# Mutations in a minibinder against PQQ biosynthesis protein C

The target is pyrroloquinoline quinone (coenzyme PQQ) biosynthesis protein C from Actinomycetes.

Target sequence: MTATRMELRTDVAEKRVLDLAESVYRHAALNNAFYDLWQSTELPADQVETVARNFYAQVSPTVNRLALVFLRMSPDDLVARAETIENLNDEMGGGDPKKVHTVLLKSFFSALLSRIRGRQVDFDDIDPTVLPATQRLVDEGAKLFGHENVKVGCGALLAQEWHAYAQLVRLYEGARNYMHHFALEEFHEHCEFFYLHIGATEKEHKLHAVSSSAALCRTEEDLAALEQGFTGYLDLLAGFWNELADAVSAEPRP

Starting minibinder sequence: MKKYLSYKPKSEEEREKFVQWILANVKVLLNRFVKNGELTEDEANDIMDELYEDSMEGVDFEDPDEYERVVEVLDEIIEALEEALS

Predicted structure:
């Protein structure tokens, strides 16, 4: 008998995974200079465009990230697979292509940039070039979510699930700084990307993700793999936000 | 201030979406209390769960009077939160 084959008690694994998930609120991915700047002031149009193209690139692989983890989950893990399919369905608009989250995000940035620049701007026509940290997040994120050890991918997924709500609230707070460019009824129509997920069911969804992740962690080695994916993805997000903050702060100040 | 009551959505669906948007604005204000250290993230989320339940569940959004009552309560909550933050 080897020590690596000793199983963790279910309640111990669940406590460990919950503690890990809750650590997201203290991580630099949610506590950084970009959110401070974005929430405190309007940015000039060129900087808003930089935010738009980099944030779009951060979120646009979300469906593929979920799919990569889903494909590596055991077919017998019906709970985690069903939850992942529910997440995929939501990201894809619940069967309505006009409600696909990336479509909603493009709509928001097209409207925002059009008002700031005083002319029609289509998000699909802007320069898609992204910052090096954004490209690293995309490339290295794919390796985490598609990792050969599925527990690493599940850790990244857990980080995404626990980070996403707080990210959307922080981004929406800064978006409100631009509300004065719109009539009240116009602004809310453009903000659907943000407020679709600010609702009552997030707590239960996050706790289900903890339970599903903990069910995969039978040994200390399993927990270490989950932690690798969780922390690795949050570190990529922190790098993304920090470099974005530097980029939008680099312009001459008045 | 009653700024949200000035908008009169014409359908059940639009009333529901507008209330969801107002709830998002409440969450932004609660998040400022989290940033100040006066609430934890979980406490703010628990408050949001209660407000969502009171504002969305069991409300007949086909009835404009029920919609307006929900908006009036939320507008008062927003005003109170803004005053506490000022």
């Amino acid at each position: 008998m080897t020590a690596t084959r000793m199983e963790l008690r279910t309640d111990v694994a669940e406590k460990r995974v919950l503690d890990l998930a809750e650590s997201v609120y203290r991580h630099a991915a949610l506590n950084n200079a970009f959110y401070d700047l974005w929430q405190s002031t309007e940015l000039p149009a060129d900087q808003v465009e930089t935010v738009a193209r980099n944030f779009y690139a951060q979120v646009s692989p979300t469906v593929n990230r979920l799919a990569l983890v889903f494909l590596r989950m055991s077919p017998d893990d019906l709970v985690a697979r069903a939850e992942t399919i529910e997440n995929l369905n939501d990201e894809m608009g619940g069967g309505d292509p006009k409600k696909v989250h990336t479509v909603l995000l493009k709509s928001f940035f097209s409207a925002l940039l059009s008002r700031i620049r005083g002319r029609q701007v289509d998000f699909d026509d802007i320069d898609p070039t992204v910052l090096p940290a954004t490209q690293r997040l995309v490339d290295e994120g794919a390796k985490l979510f598609g990792h050969e050890n599925v527990k690493v991918g599940c850790g990244a997924l857990l980080a995404q699930e626990w980070h996403a709500y707080a990210q959307l609230v922080r981004l929406y707070e800064g978006a409100r700084n631009y509300m004065h460019h719109f009539a009240l009824e116009e602004f809310h129509e453009h903000c659907e990307f943000f407020y679709l997920h600010i609702g009552a069911t997030e707590k239960e969804h996050k706790l289900h993700a903890v339970s599903s992740s903990a069910a995969l962690c039978r040994t200390e080695e399993d927990l270490a793999a989950l932690e690798q994916g969780f922390t690795g993805y949050l570190d990529l997000l922190a790098g993304f936000w920090n470099e974005l903050a530097d980029a939008v702060s680099a312009e001459p100040r008045p | 201030m009653k700024k949200y009551l000035s908008y009169k959505p014409k359908s059940e669906e639009e009333r529901e979406k507008f209330v969801q948007w107002i709830l998002a604005n409440v969450k932004v204000l609660l998040n400022r209390f989290v940033k100040n250290g006066e609430l934890t993230e979980d406490e703010a989320n628990d408050i949001m769960d209660e407000l969502y339940e009171d504002s969305m569940e069991g409300v007949d959004f086909e009835d404009p009077d029920e919609y307006e009552r929900v908006v009036e309560v939320l507008d008062e909550i927003i005003e109170a939160l803004e005053e506490a933050l000022s």

All structures and changes in binding described here are computational predictions, and none is confirmed by experiment.

(1) Q20L+N25D alters the binder's first helix, where Q20 rests against target Y195 and N25 hydrogen-bonds to target Y172 and R176. Predicted affinity rises, and both mutations are kept. D25 retains the bond to Y172 and forms a salt bridge with R176, while L20 only grazes target Y195 and I198. The new charge pair is the likeliest cause, although neither mutation is tested alone.

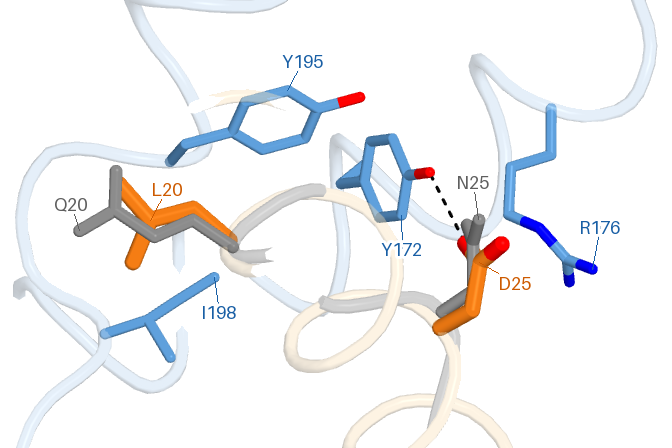
Q20L+N25D, with old side chains in gray, new ones in orange, and target Y172, R176, Y195 and I198 in blue. Each close-up shows one of several predicted models, with close polar atoms joined by dashes; the text goes by what most predictions agree on, which may be fewer bonds.

(2) K17F+V28Y puts aromatic rings on the same helix. K17 lightly touches target H188 and Y195, and V28 sits against target Y172 and E173. The predicted effect is strongly negative, and the variant is dropped. F17 meets target H188, E192 and Y195, while Y28 trades Y172 for target R176. Binder W21 loses its hydrogen bond to Y172, suggesting that added bulk at one or both sites disturbs the seating of the helix.

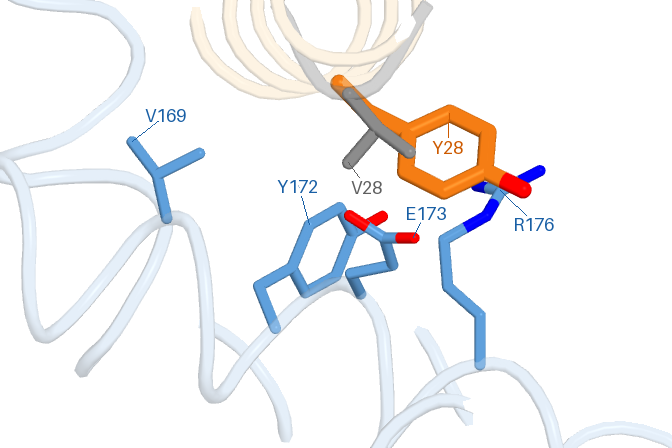
V28Y beside target V169, Y172, E173 and R176.

(3) L20V+W21L+N31L replaces the lightly engaged L20 and N31 along with W21, which hydrogen-bonds to target Y172 and lies against target L184, H188 and Y195. The variant is predicted to weaken binding and is not kept. V20 contacts Y195, and L31 reaches target V169 and R170. L21, however, loses the hydrogen bond and contact with L184 and Y195, which may outweigh those gains.

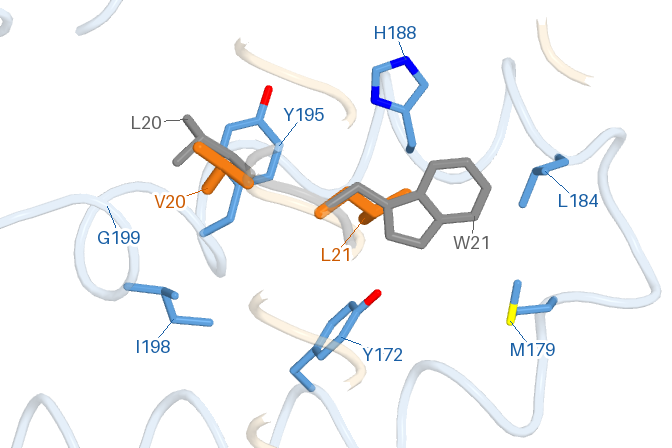
L20V+W21L among target residues including Y172, L184, H188 and Y195.

(4) K2Y+N31H+R32Q changes a loop residue without lasting target contact and two first-helix residues. N31 brushes target V169, while R32 forms a salt bridge with target E173 but lies near the positive target R176. The combination is expected to enhance affinity and becomes the best design so far. H31 settles against V169, Q32 hydrogen-bonds to E173, and Y2 finds no stable partner. Relief of charge repulsion and closer packing may both contribute.

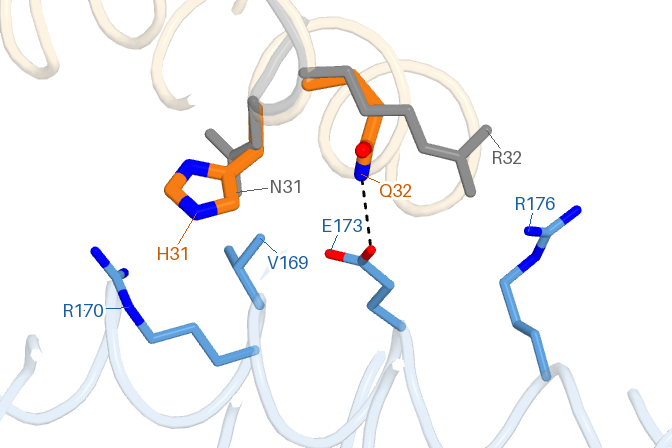
N31H+R32Q with target V169, R170, E173 and R176.

(5) A24T+V28R+D49H spans both interface helices. A24 nestles against target Y172, Y195 and I198, V28 contacts target Y172 and E173, and second-helix D49 skims target T201, E202 and K203. Predicted affinity falls sharply, and the variant is discarded. T24 retains only Y172, R28 brings positive charge close to target R176, and binder D25 loses its hydrogen bond to Y172. H49 has no lasting contact. Repulsion at position 28 and a poor fit at 24 are plausible causes.

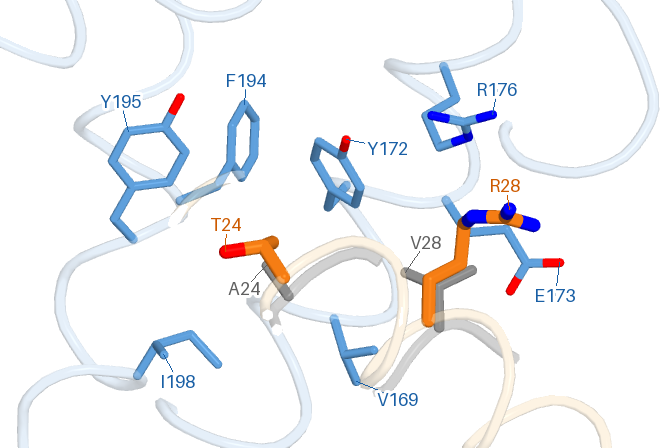
A24T+V28R near target Y172, E173, R176, Y195 and I198.

(6) Q32N+Y52S shortens two side chains. Q32 hydrogen-bonds to target E173, and Y52, on the second helix, covers target G199, A200 and T201. The predicted effect is negative, so neither mutation is retained. N32 scarcely reaches E173, and S52 exchanges the ring's packing for a hydrogen bond to the G199 backbone. Lost reach at either position could account for the result.

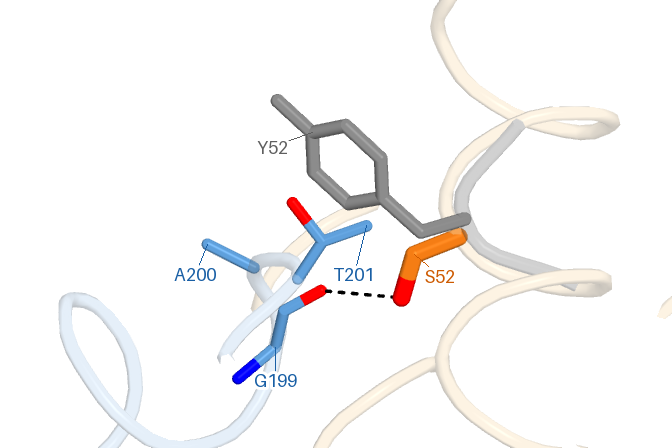
Y52S beside target G199, A200 and T201.

(7) W21L, now alone, removes the indole that bonds to target Y172 and contacts target L184, H188 and Y195. It is expected to reduce affinity, and tryptophan stays. Leucine still touches H188 and Y195 but no longer engages L184 and cannot form the hydrogen bond. This broad, partly aromatic surface appears to need more than a smaller aliphatic side chain offers.

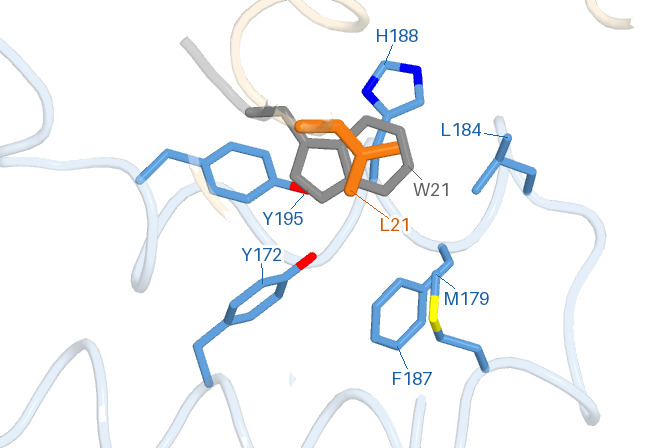
W21L among target Y172, M179, L184, F187, H188 and Y195.

(8) K27R replaces a first-helix lysine that lies along target V169 and I198 and forms a salt bridge with target E202. The mutation is predicted to strengthen binding and is carried forward. R27 gives up the salt bridge, keeps V169 and I198, and adds target Y165. Binder D42 also gains a hydrogen bond to target Y25. Arginine's longer reach and flat guanidinium group may suit this patch better than lysine's compact tip.

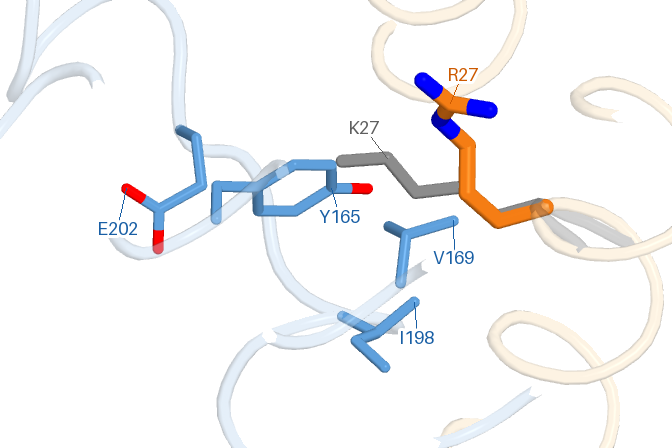
K27R with target Y165, V169, I198 and E202.

(9) K3R+Y7W+R27Y alters the binder's N-terminal loop, where K3 grazes target L184 and Y7 contacts target E185, together with R27, which spans target Y165, V169 and I198. Predicted affinity falls, and the best design so far stands. R3 has no stable contact, W7 shifts to target L184 and H188, and Y27 keeps only V169. Binder K17 also loses its salt bridge to target E192. The losses at 27 and 17 could each matter.

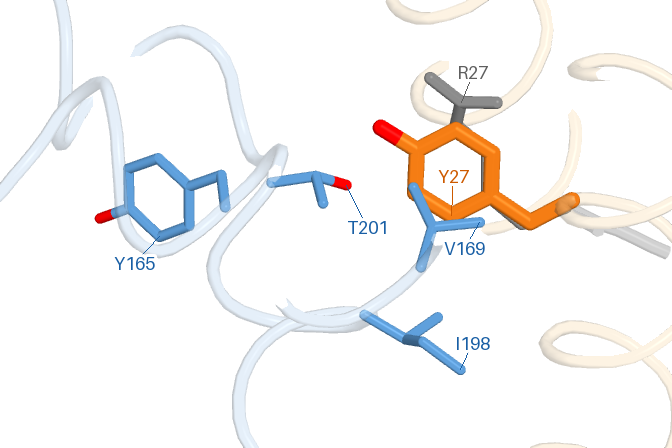
R27Y beside target Y165, V169, I198 and T201.

(10) Y2K+R27K restores two starting lysines. In the best design so far, Y2 rests on target L184, and R27 on target Y165, V169 and I198. The reversal is predicted to weaken binding and is set aside. K2 leaves L184, and the hydrogen bond between binder D42 and target Y25 disappears. K27 touches the same residues as R27, so contact with Y165 alone does not explain arginine's advantage.

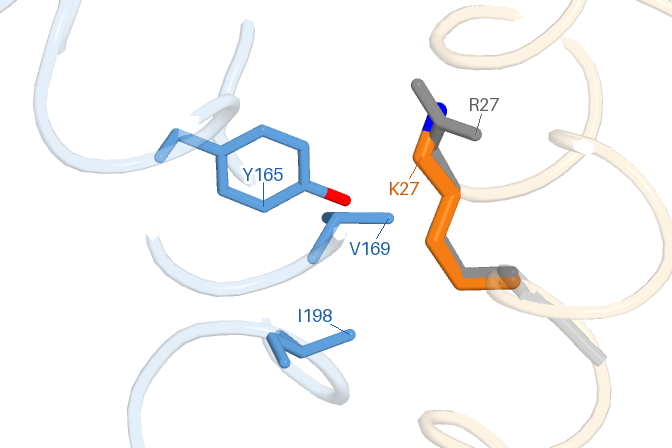
R27K against target Y165, V169 and I198.

(11) V28N+M48F changes V28, which fits against target Y172, E173 and R176, and second-helix M48, which brushes target Y165 and I198. The pair is expected to reduce affinity and is not adopted. F48 leans on I198, N28 keeps only R176, and binder K17 loses its bonds to target H188 and E192. Asparagine may replace valine's nonpolar packing poorly, though its effect is not separated from that of M48F.

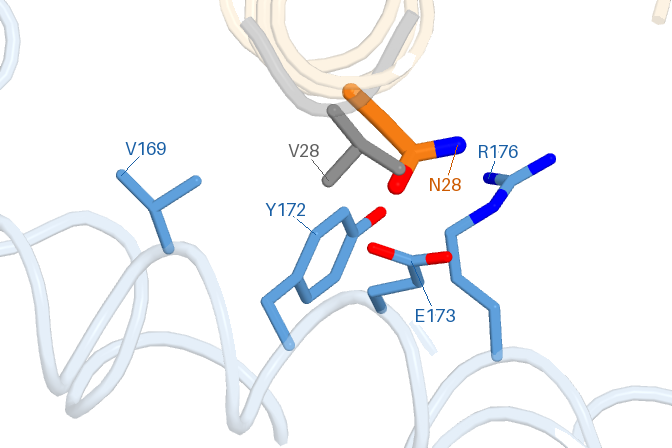
V28N with target V169, Y172, E173 and R176.

(12) W21F+A24M+D42E replaces W21 and A24, both in contact with target Y172 and Y195, and second-helix D42, which bonds to target Y25 near the like-charged target E22. Predicted affinity is about the same, and the variant is not kept. F21 lacks the Y172 hydrogen bond but preserves much of the aromatic packing. M24 adds target V169 and F194, and E42 forms salt bridges with target K203 and K206. These gains may offset a loss at position 21.

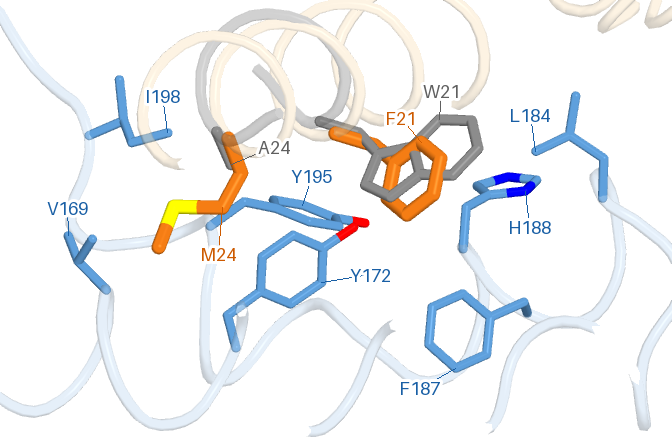
W21F+A24M among target V169, Y172, F187, H188, Y195 and I198.

(13) L20I changes the branching of a side chain that contacts target Y195 and G199. The predicted effect is roughly neutral, and leucine remains. I20 holds Y195 but not G199, which suggests that the glycine contact contributes little.

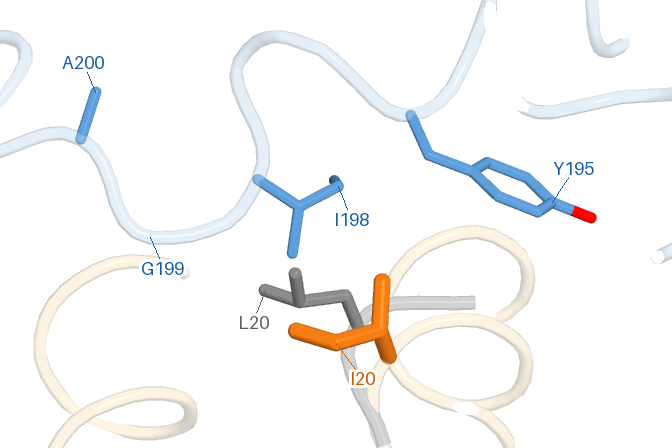
L20I beside target Y195, I198, G199 and A200.

(14) D49H, this time alone, replaces an aspartate that now rests against target T201 and K203. Predicted binding is essentially unchanged, so aspartate stays. H49 keeps both contacts and hydrogen-bonds to T201. This tolerance points to A24T, V28R or both as the source of the decline in variant 5, although the background differs.

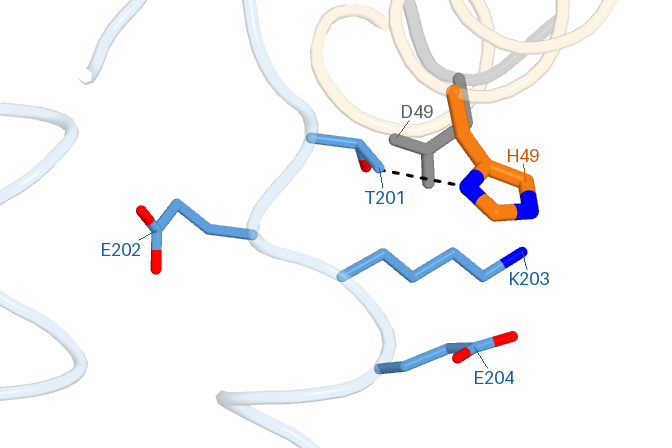
D49H near target T201, E202, K203 and E204.

(15) Y52H substitutes a smaller ring for the tyrosine lying on target A200 and T201. Predicted affinity holds about level, and tyrosine is retained. H52 contacts T201 and hydrogen-bonds to the backbone of target G199. Serine makes that bond too, so the decline in variant 6 probably reflects the absence of a ring, the accompanying Q32N, or both.

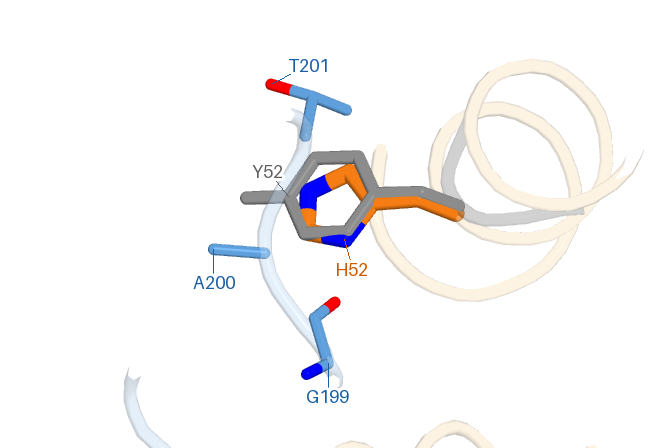
Y52H with target G199, A200 and T201.

The best design overall is variant 8, which carries K2Y+Q20L+N25D+K27R+N31H+R32Q. It is predicted to bind far better than the starting design, and its interface is modelled with confidence.

Final sequence: MYKYLSYKPKSEEEREKFVLWILADVRVLLHQFVKNGELTEDEANDIMDELYEDSMEGVDFEDPDEYERVVEVLDEIIEALEEALS

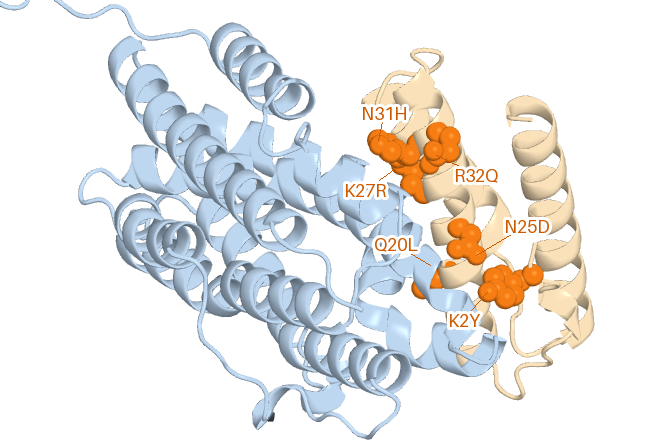
The final complex, with the target in pale blue, the binder in pale orange and side chains that differ from the start as orange spheres.

The predictions favor an interface carried by the binder's first helix. Position 21 suits a large aromatic residue, with tryptophan bonding to target Y172 and covering target L184, H188 and Y195. Position 27 prefers arginine across target Y165, V169 and I198. Compact, nonpolar valine appears best at 28, though every alternative comes with other mutations. Also on evidence from combined mutations, the favored polar residues are aspartate at 25, paired with target R176, and glutamine at 32, reaching target E173, with histidine at 31 against target V169.

Other binder positions look more tolerant: leucine or isoleucine serves at 20, aspartate or histidine at 49, and tyrosine or histidine at 52. The predictions argue against leucine at 21 and, less directly, against bulky or polar residues at 28, positive charge near target R176, and shortening the side chains at 32 and 52 together.